The target was a DUF427 domain-containing protein. Its site spanned several strands and adjoining loops, where aromatic and aliphatic side chains lay among charged ones.

Target sequence: MSTGHRITIEQGTEHVRVVRDGQTIAESHSPLLLRETGCPVRYYLPPEDVRTELLTPSDTSTHCPFKGDASYWSLAGAPDLVWAYPTPKAEVAQVKDHFCFYDTEVVAA

The binder was a nanobody (VHH) with this starting sequence: QVQLVESGGGLVQAEGSLRLSCLVSGDVDGLVRSGWYRQAPGKQREFVARIYSDGSTSYADSVRGRFTISKDNSKKTLYLQMGSLQPEDTAVYYCRLEGADDYWGQGTQVTVSS

Computed backbone of the complex, before any changes:
């Protein structure tokens, strides 16, 4: 593990939802919880819990030395609102093809 | 290792202007969603401005019309042009990358005197 930078991934059971303009874009009871040094917790959603037909692939890509290359998707009026790691580095392999949205809501019980 | 370094803060008189810069260094290929936040003494950190990958922007109501966010992807630099500054704009200003890589700068002090 890299010194001073930590990533942990945990299978969650939280009920999370992504809603935009009154429309549910994604909803899951099986998010992966990614915790990373210096970052808020991120919810990575299985692709089956995401309405991928609403998403448009983007040319945007970013590189993380710890997670690999992120690919991005847009929704109408919301550029690059969601990302995923199609080929994640071995340490974070669990997030492969899971989608992470900027504005994920944890639904209260 | 990614670092965000703010500059351009300082003391300015009311109705004055400042331009903040945020230099992003390290292993990051671009600025996807990034912005500025600020924290006044005794208050919570609050959103100021955001710029998206397509160049569109959004602003907190308190700064709309007075502040302009911009970026230069080739220089990996985020900017905040602050005009018509008032004493209530006094705060530590932080830049933030909000993409898959979520990083904060260390902050730069802006003090607006009357």
């Amino acid at each position: 593990m890299s010194t001073g930078h930590r990533i942990t991934i945990e299978q969650g059971t939280e009920h999370v939802r992504v809603v935009r303009d009154g429309q549910t874009i994604a909803e899951s009871h099986s998010p992966l919880l990614l915790r990373e040094t210096g970052c808020p917790v991120r919810y990575y959603l299985p692709p089956e819990d995401v309405r991928t037909e609403l998403l448009t692939p983007s040319d945007t890509s970013t590189h993380c030395p710890f997670k690999g290359d992120a690919s991005y998707w847009s929704l109408a009026g919301a550029p690059d609102l969601v990302w995923a790691y199609p080929t994640p580095k071995a340490e974070v392999a669990q997030v492969k093809d899971h989608f992470c949205f900027y504005d994920t809501e944890v639904v209260a019980a | 290792q990614v670092q965000l370094v703010e500059s351009g803060g300082g003391l300015v008189q009311a109705e004055g202007s400042l331009r903040l810069s945020c230099l992003v260094s390290g292993d990051v290929d671009g600025l996807v969603r990034s912005g500025w936040y600020r924290q006044a003494p005794g208050k919570q950190r609050e959103f100021v401005a955001r710029i998206y990958s397509d160049g569109s922007t959004s602003y907190a109501d308190s700064v709309r019309g007075r502040f302009t966010i911009s970026k230069d992807n080739s220089k990996k630099t985020l900017y905040l042009q602050m005009g018509s500054l008032q004493p209530e704009d006094t705060a530590v200003y932080y830049c933030r990358l909000e993409g898959a890589d979520d990083y904060w700068g260390q902050g730069t002090q802006v003090t607006v005197s009357s």

Residues were numbered sequentially along each chain, not by an antibody scheme. Every effect described here came from a model's assessment of a predicted interface, so neither structures nor outcomes were measured. Each step altered the working design, meaning the best one up to that point.

The first step combined R33->L in CDR1 with Y103->L in CDR3, and predicted affinity was higher. R33 had rested against target Y102, whereas leucine reached both Y102 and L81, plausibly a better match for that hydrophobic patch. Binder position 103 went from no lasting contact to grazing target C39. Elsewhere, binder D29 gained contacts with target T62 and H63, and binder Y52 with L81, while binder E98 lost a backbone hydrogen bond to Y102. Neither leucine could be credited alone, and both were kept.

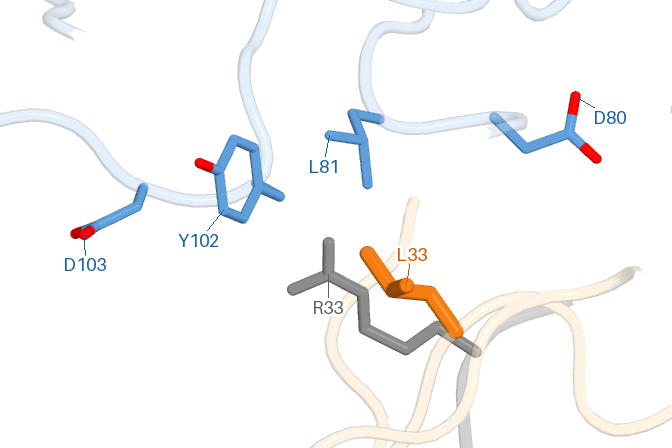
R33->L beside target L81 and Y102, with the old side chain gray, the new one orange and target residues blue. Dashes in these pictures mark polar contacts in a single prediction; the text follows the consensus of the predictions, so the two can differ.

R96->G in CDR3 made predicted binding much weaker. The arginine had sat near target R42, an apparently unfavorable pairing of positive charges, yet without it the model could not place the binder reliably. The contacts did not explain this, though glycine may have loosened the loop's base.

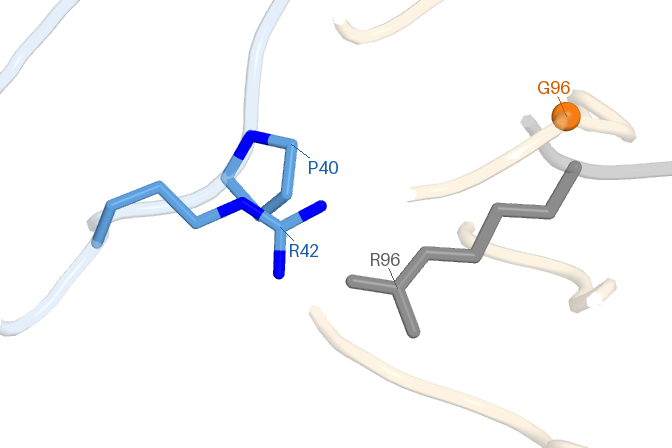
R96->G with target P40 and R42.

With D29->S in CDR1 and A100->P in CDR3, the design came out behind in the prediction. D29 had lain against target T62 and hydrogen-bonded to the H63 backbone, while serine only brushed them. Proline retained alanine's contact with target W83 and added Y72. The loss could not be assigned to either substitution, and the pair was dropped.

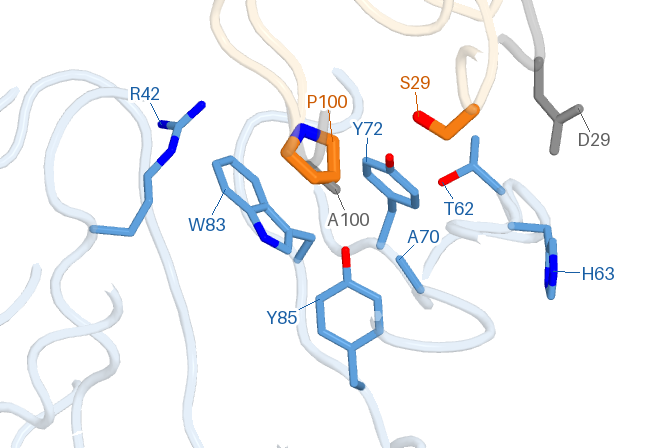
D29->S and A100->P with target T62, H63, Y72 and W83.

Two CDR2 substitutions, R50->L and S53->Y, left the nanobody far less likely to bind, by the model. R50 had leaned on target Y102, and S53 had hydrogen-bonded to target D80. The variant had no dependable placement. A tyrosine ring may have been too large for serine's spot, but losing the arginine could also have mattered.

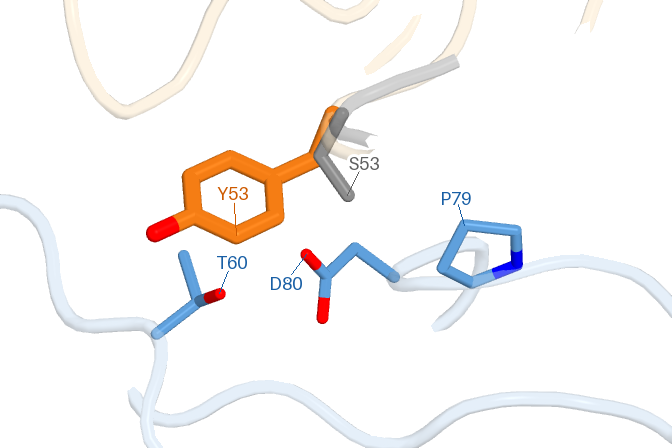
S53->Y near target P79 and D80, laid onto the working design's pose.

The pairing of S53->T with D102->Y in CDR3 was predicted to diminish binding sharply. Binder D102 had touched target P40 and formed a salt bridge with R42, which tyrosine could not reproduce. Threonine still offered target D80 a hydroxyl, but with an added methyl group. The modelled complex was too uncertain to show which mattered.

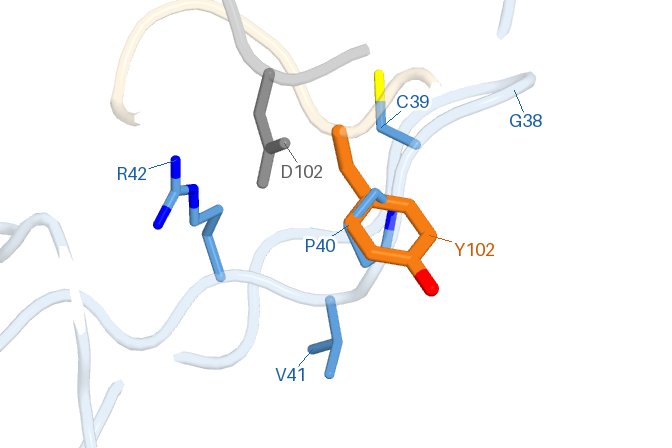
D102->Y near target P40 and R42, overlaid on the working design's pose.

Predicted affinity was lower after D54->I in CDR2. Both side chains lay against target P79, but neighboring binder S53 no longer nestled against target D80. The branched isoleucine may have nudged the loop out of position.

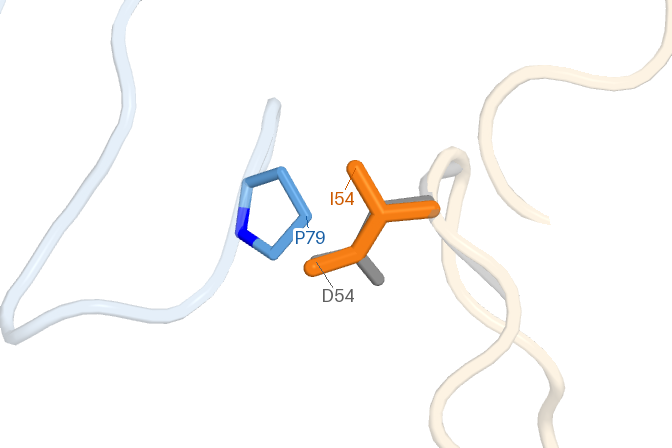
D54->I beside target P79.

G99->R in CDR3 came out far behind in the prediction. The glycine backbone had hydrogen-bonded to target R42, and the variant found no convincing fit. Arginine probably crowded this close approach, besides bringing positive charge toward R42.

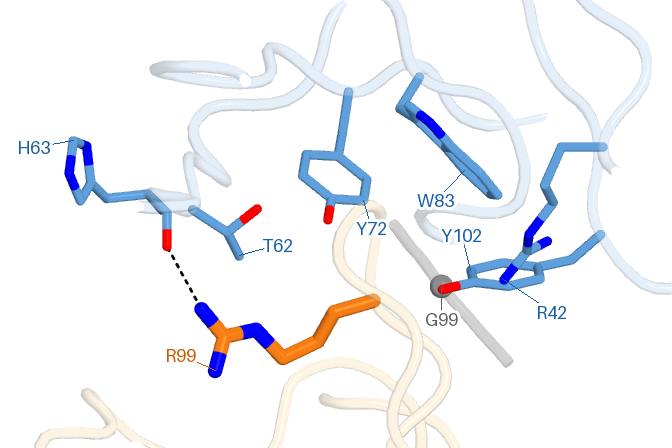
G99->R among target R42, Y72 and W83.

Next came D54->G, and predicted binding was much weaker. It removed the side chain at the contact with target P79, and the binder's position became uncertain. Since isoleucine had held that contact and cost less, a side chain here may have helped both to touch P79 and to restrain CDR2.

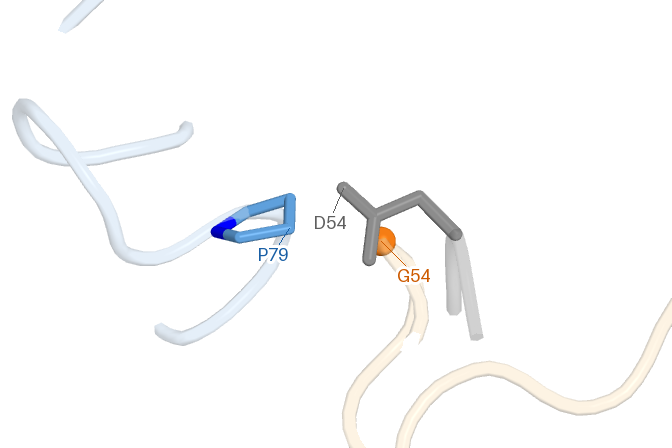
D54->G beside target P79.

Together, V32->Y in CDR1 and R50->W gave far lower predicted affinity. Valine had fitted among target T60, Y72 and D80, and arginine against target Y102. No reliable arrangement emerged with the two large rings, either of which might have exceeded the available room.

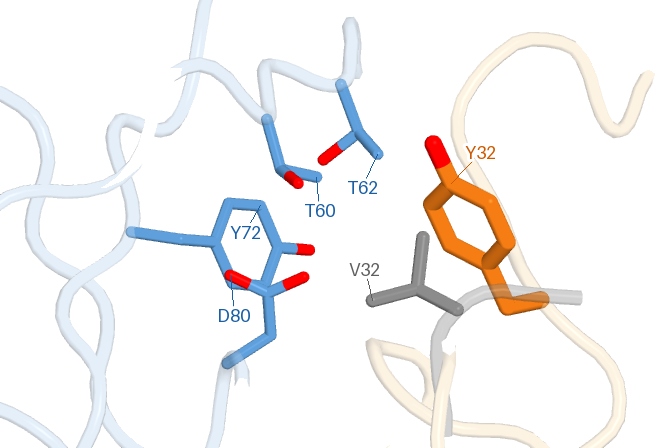
V32->Y near target T60, Y72 and D80, superimposed on the working design's pose.

On its own, D29->S left predicted binding essentially unchanged. Serine preserved both the contact with target T62 and the hydrogen bond to the H63 backbone, so the negative charge appeared dispensable. This suggested that the earlier loss alongside A100->P involved the proline or the combination. The working design retained D29.

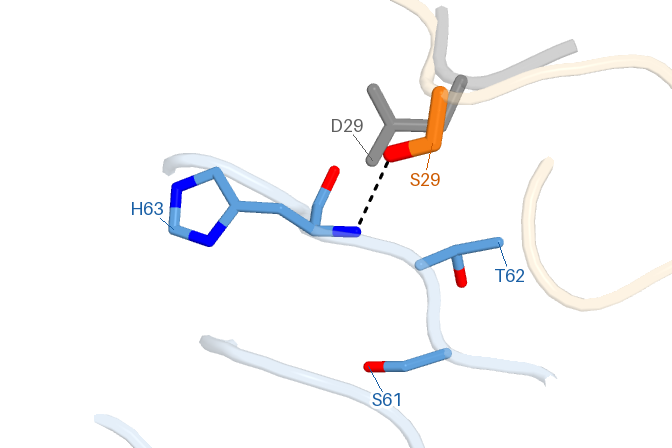
D29->S with target S61, T62 and H63.

A step joining R96->E and G99->M was predicted to diminish binding greatly. Glutamate might have been expected to attract target R42 where arginine had opposed it, but methionine added bulk at the glycine whose backbone bonded to that same residue. The model settled on no clear complex, and the two effects could not be separated.

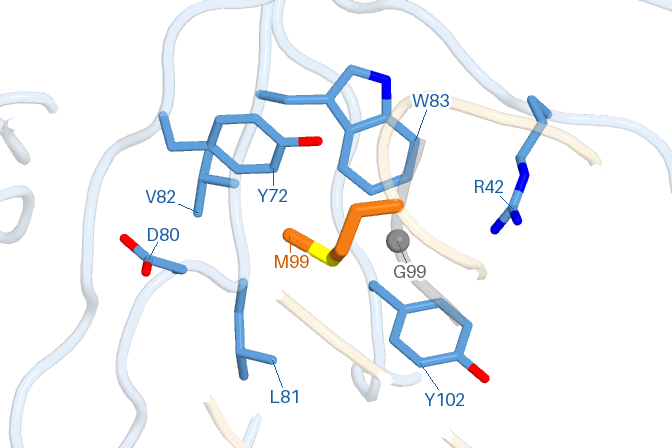
G99->M among target R42, Y72, L81 and W83.

Y52->F in CDR2 made the design much less likely to bind, by the model. Tyrosine had covered target A78, P79 and L81, and removing just its hydroxyl left the binding geometry in doubt. No hydrogen bond from that group to the target had been identified, so the contacts did not account for the size of the loss.

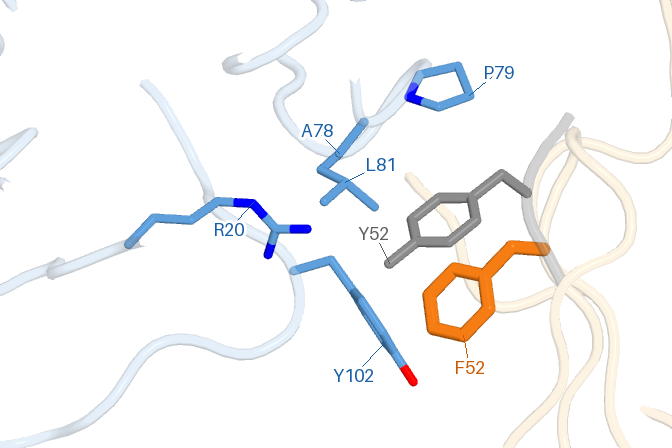
Y52->F with target A78, P79 and L81.

The variant carrying V32->F and D102->K came out far behind in the prediction. Phenylalanine put a ring in valine's place among target T60, Y72 and D80, while lysine replaced the salt-bridge partner of target R42 with a like charge. Crowding and repulsion were both plausible, though there was no trustworthy structure to check.

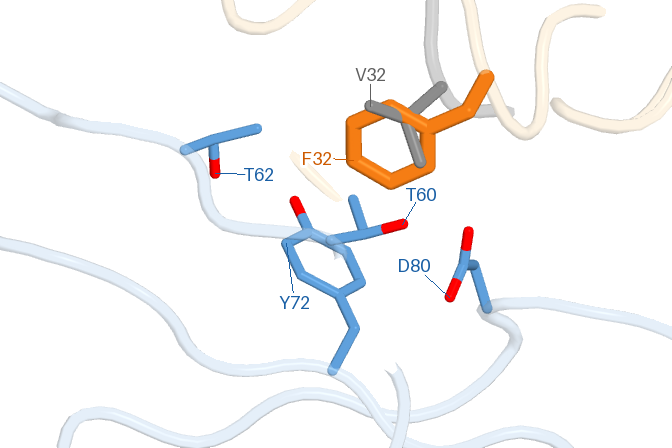
V32->F near target T60, Y72 and D80, laid onto the working design's pose.

With D29->F, predicted affinity was lower. Phenylalanine held no persistent contact, giving up aspartate's interactions with target T62 and the H63 backbone. Taken with the serine result, this pointed to a preference for a small side chain able to hydrogen-bond.

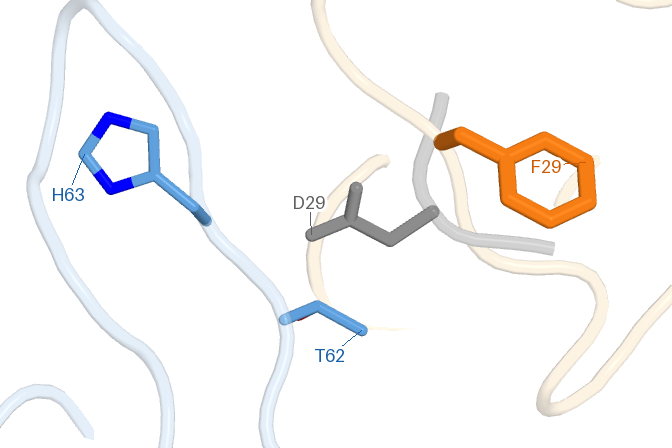
D29->F with target T62 and H63.

R50->V together with A100->M made predicted binding far weaker. The original residues had touched target Y102 and W83, respectively, and the variant could not be positioned with confidence. Valine may have been too short to reach Y102, or methionine too long for the space beside W83.

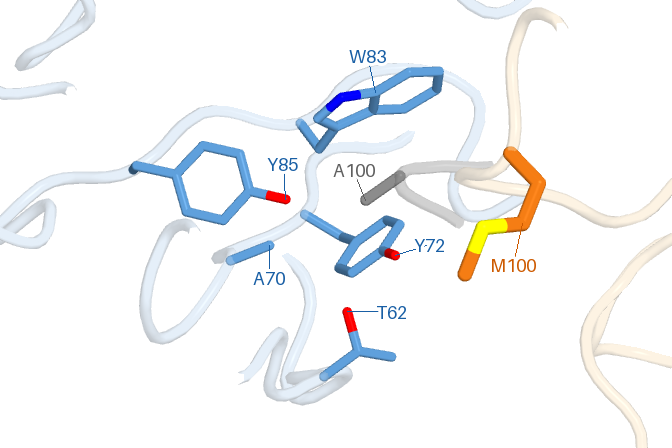
A100->M near target Y72, W83 and Y85, overlaid on the working design's pose.

After V32->Y and G99->Y, the nanobody was much less likely to bind, by the model. Compact residues had allowed contact with target T60, Y72 and D80 in the first case and a backbone hydrogen bond to target R42 in the second. Two tyrosines probably overfilled the interface, for which no credible geometry was found.

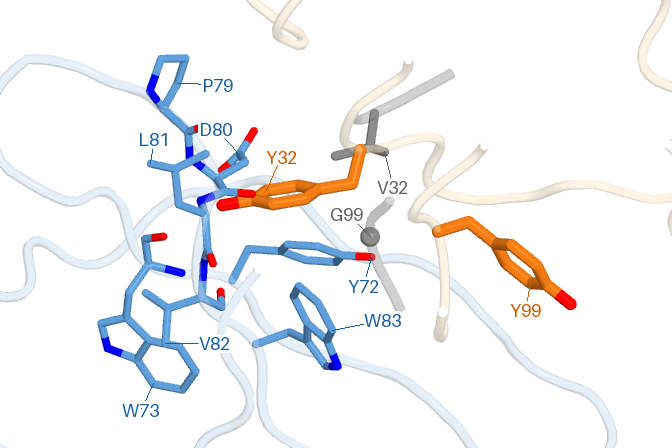
V32->Y and G99->Y near target Y72, D80 and W83, superimposed on the working design's pose.

Predicted affinity was far lower with R50->Y and S53->N. In principle tyrosine could have replaced arginine against target Y102, and asparagine could have taken over serine's hydrogen bond to target D80. The model produced no assured fit, however, suggesting that shape mattered at one or both positions.

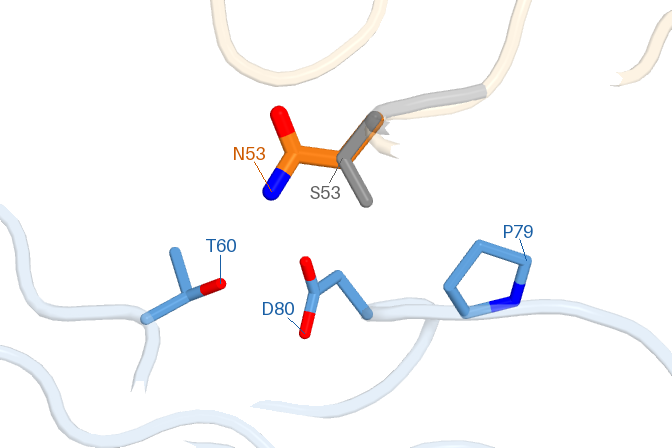
S53->N near target P79 and D80, laid onto the working design's pose.

A100->P combined with D102->N was predicted to boost binding greatly. Proline again added target Y72 to the W83 contact. Asparagine gave up the salt bridge to target R42 but stayed against R42 and P40, reached C39 and hydrogen-bonded to the P40 backbone. Binder V32 lost touch with target T60. The new hydrogen bond and a stiffer loop against the aromatic rings may have outweighed those losses, although neither substitution was tested alone. Both entered the working design.

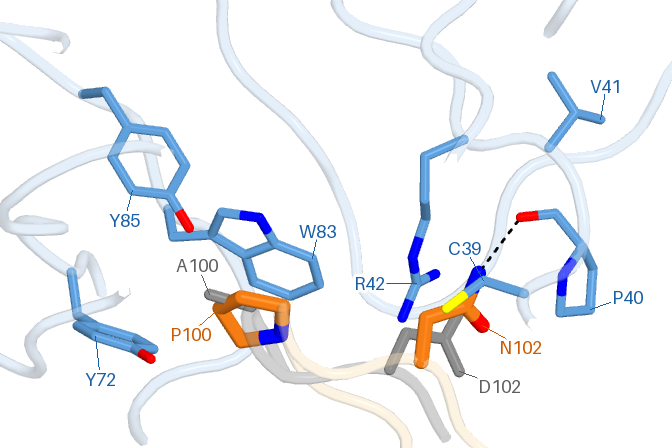
A100->P and D102->N with target C39, P40, R42, Y72 and W83.

D27->L in CDR1 came out ahead in the prediction. Neither aspartate nor leucine made a sustained contact with the target, so the contacts offered no explanation. The substitution was kept.

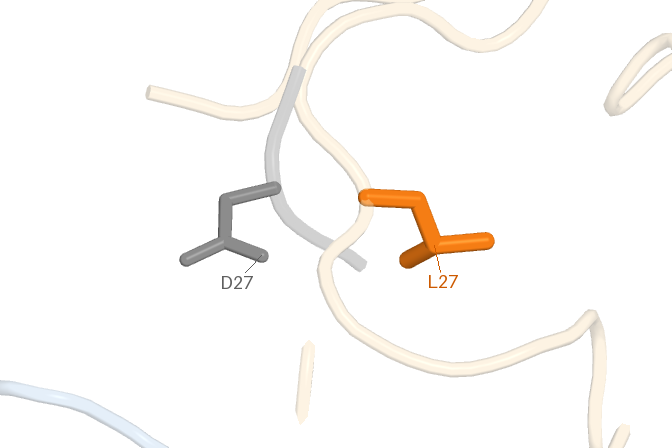
D27->L, with no target residue close enough to be drawn.

The best design overall carried D27->L, R33->L, A100->P, D102->N and Y103->L. Its predicted affinity was far higher than that of the starting nanobody, and its interface was modelled with confidence.

Final sequence: QVQLVESGGGLVQAEGSLRLSCLVSGLVDGLVLSGWYRQAPGKQREFVARIYSDGSTSYADSVRGRFTISKDNSKKTLYLQMGSLQPEDTAVYYCRLEGPDNLWGQGTQVTVSS

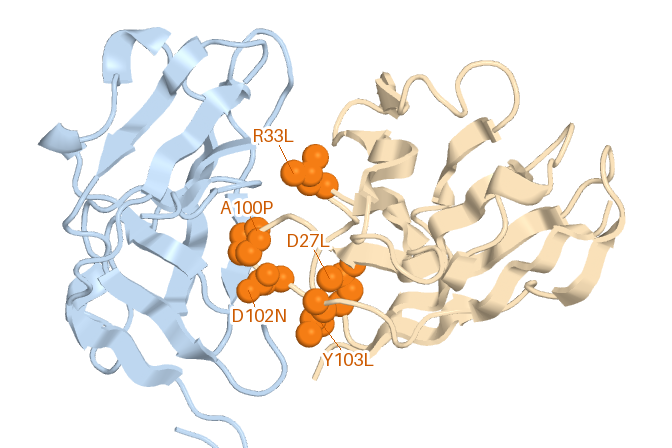
The whole final complex, with the target pale blue, the binder pale orange and side chains that differ from the start as orange spheres.

The predictions favored an interface shared across all three CDRs. In CDR1, that meant a small hydrogen-bonding residue at 29 for target T62 and H63, compact V32 against target Y72 and D80, and hydrophobic L33 against target L81 and Y102. CDR2 did best unchanged, with R50 on target Y102, Y52 across target A78, P79 and L81, S53 bonded to target D80, and D54 beside target P79. In CDR3, the model preferred to keep R96 and G99 near target R42, and to pair P100 against target Y72 and W83 with a neutral amide at 102 for the target's P40 backbone.

The predictions argued against glycine at binder positions 54 or 96, isoleucine at 54, phenylalanine at 29 or 52, and a large side chain at 99. Aromatic residues at 32, replacements at 50 or 53, methionine at 100, and tyrosine or lysine at 102 also looked best avoided, although that evidence came only from paired substitutions.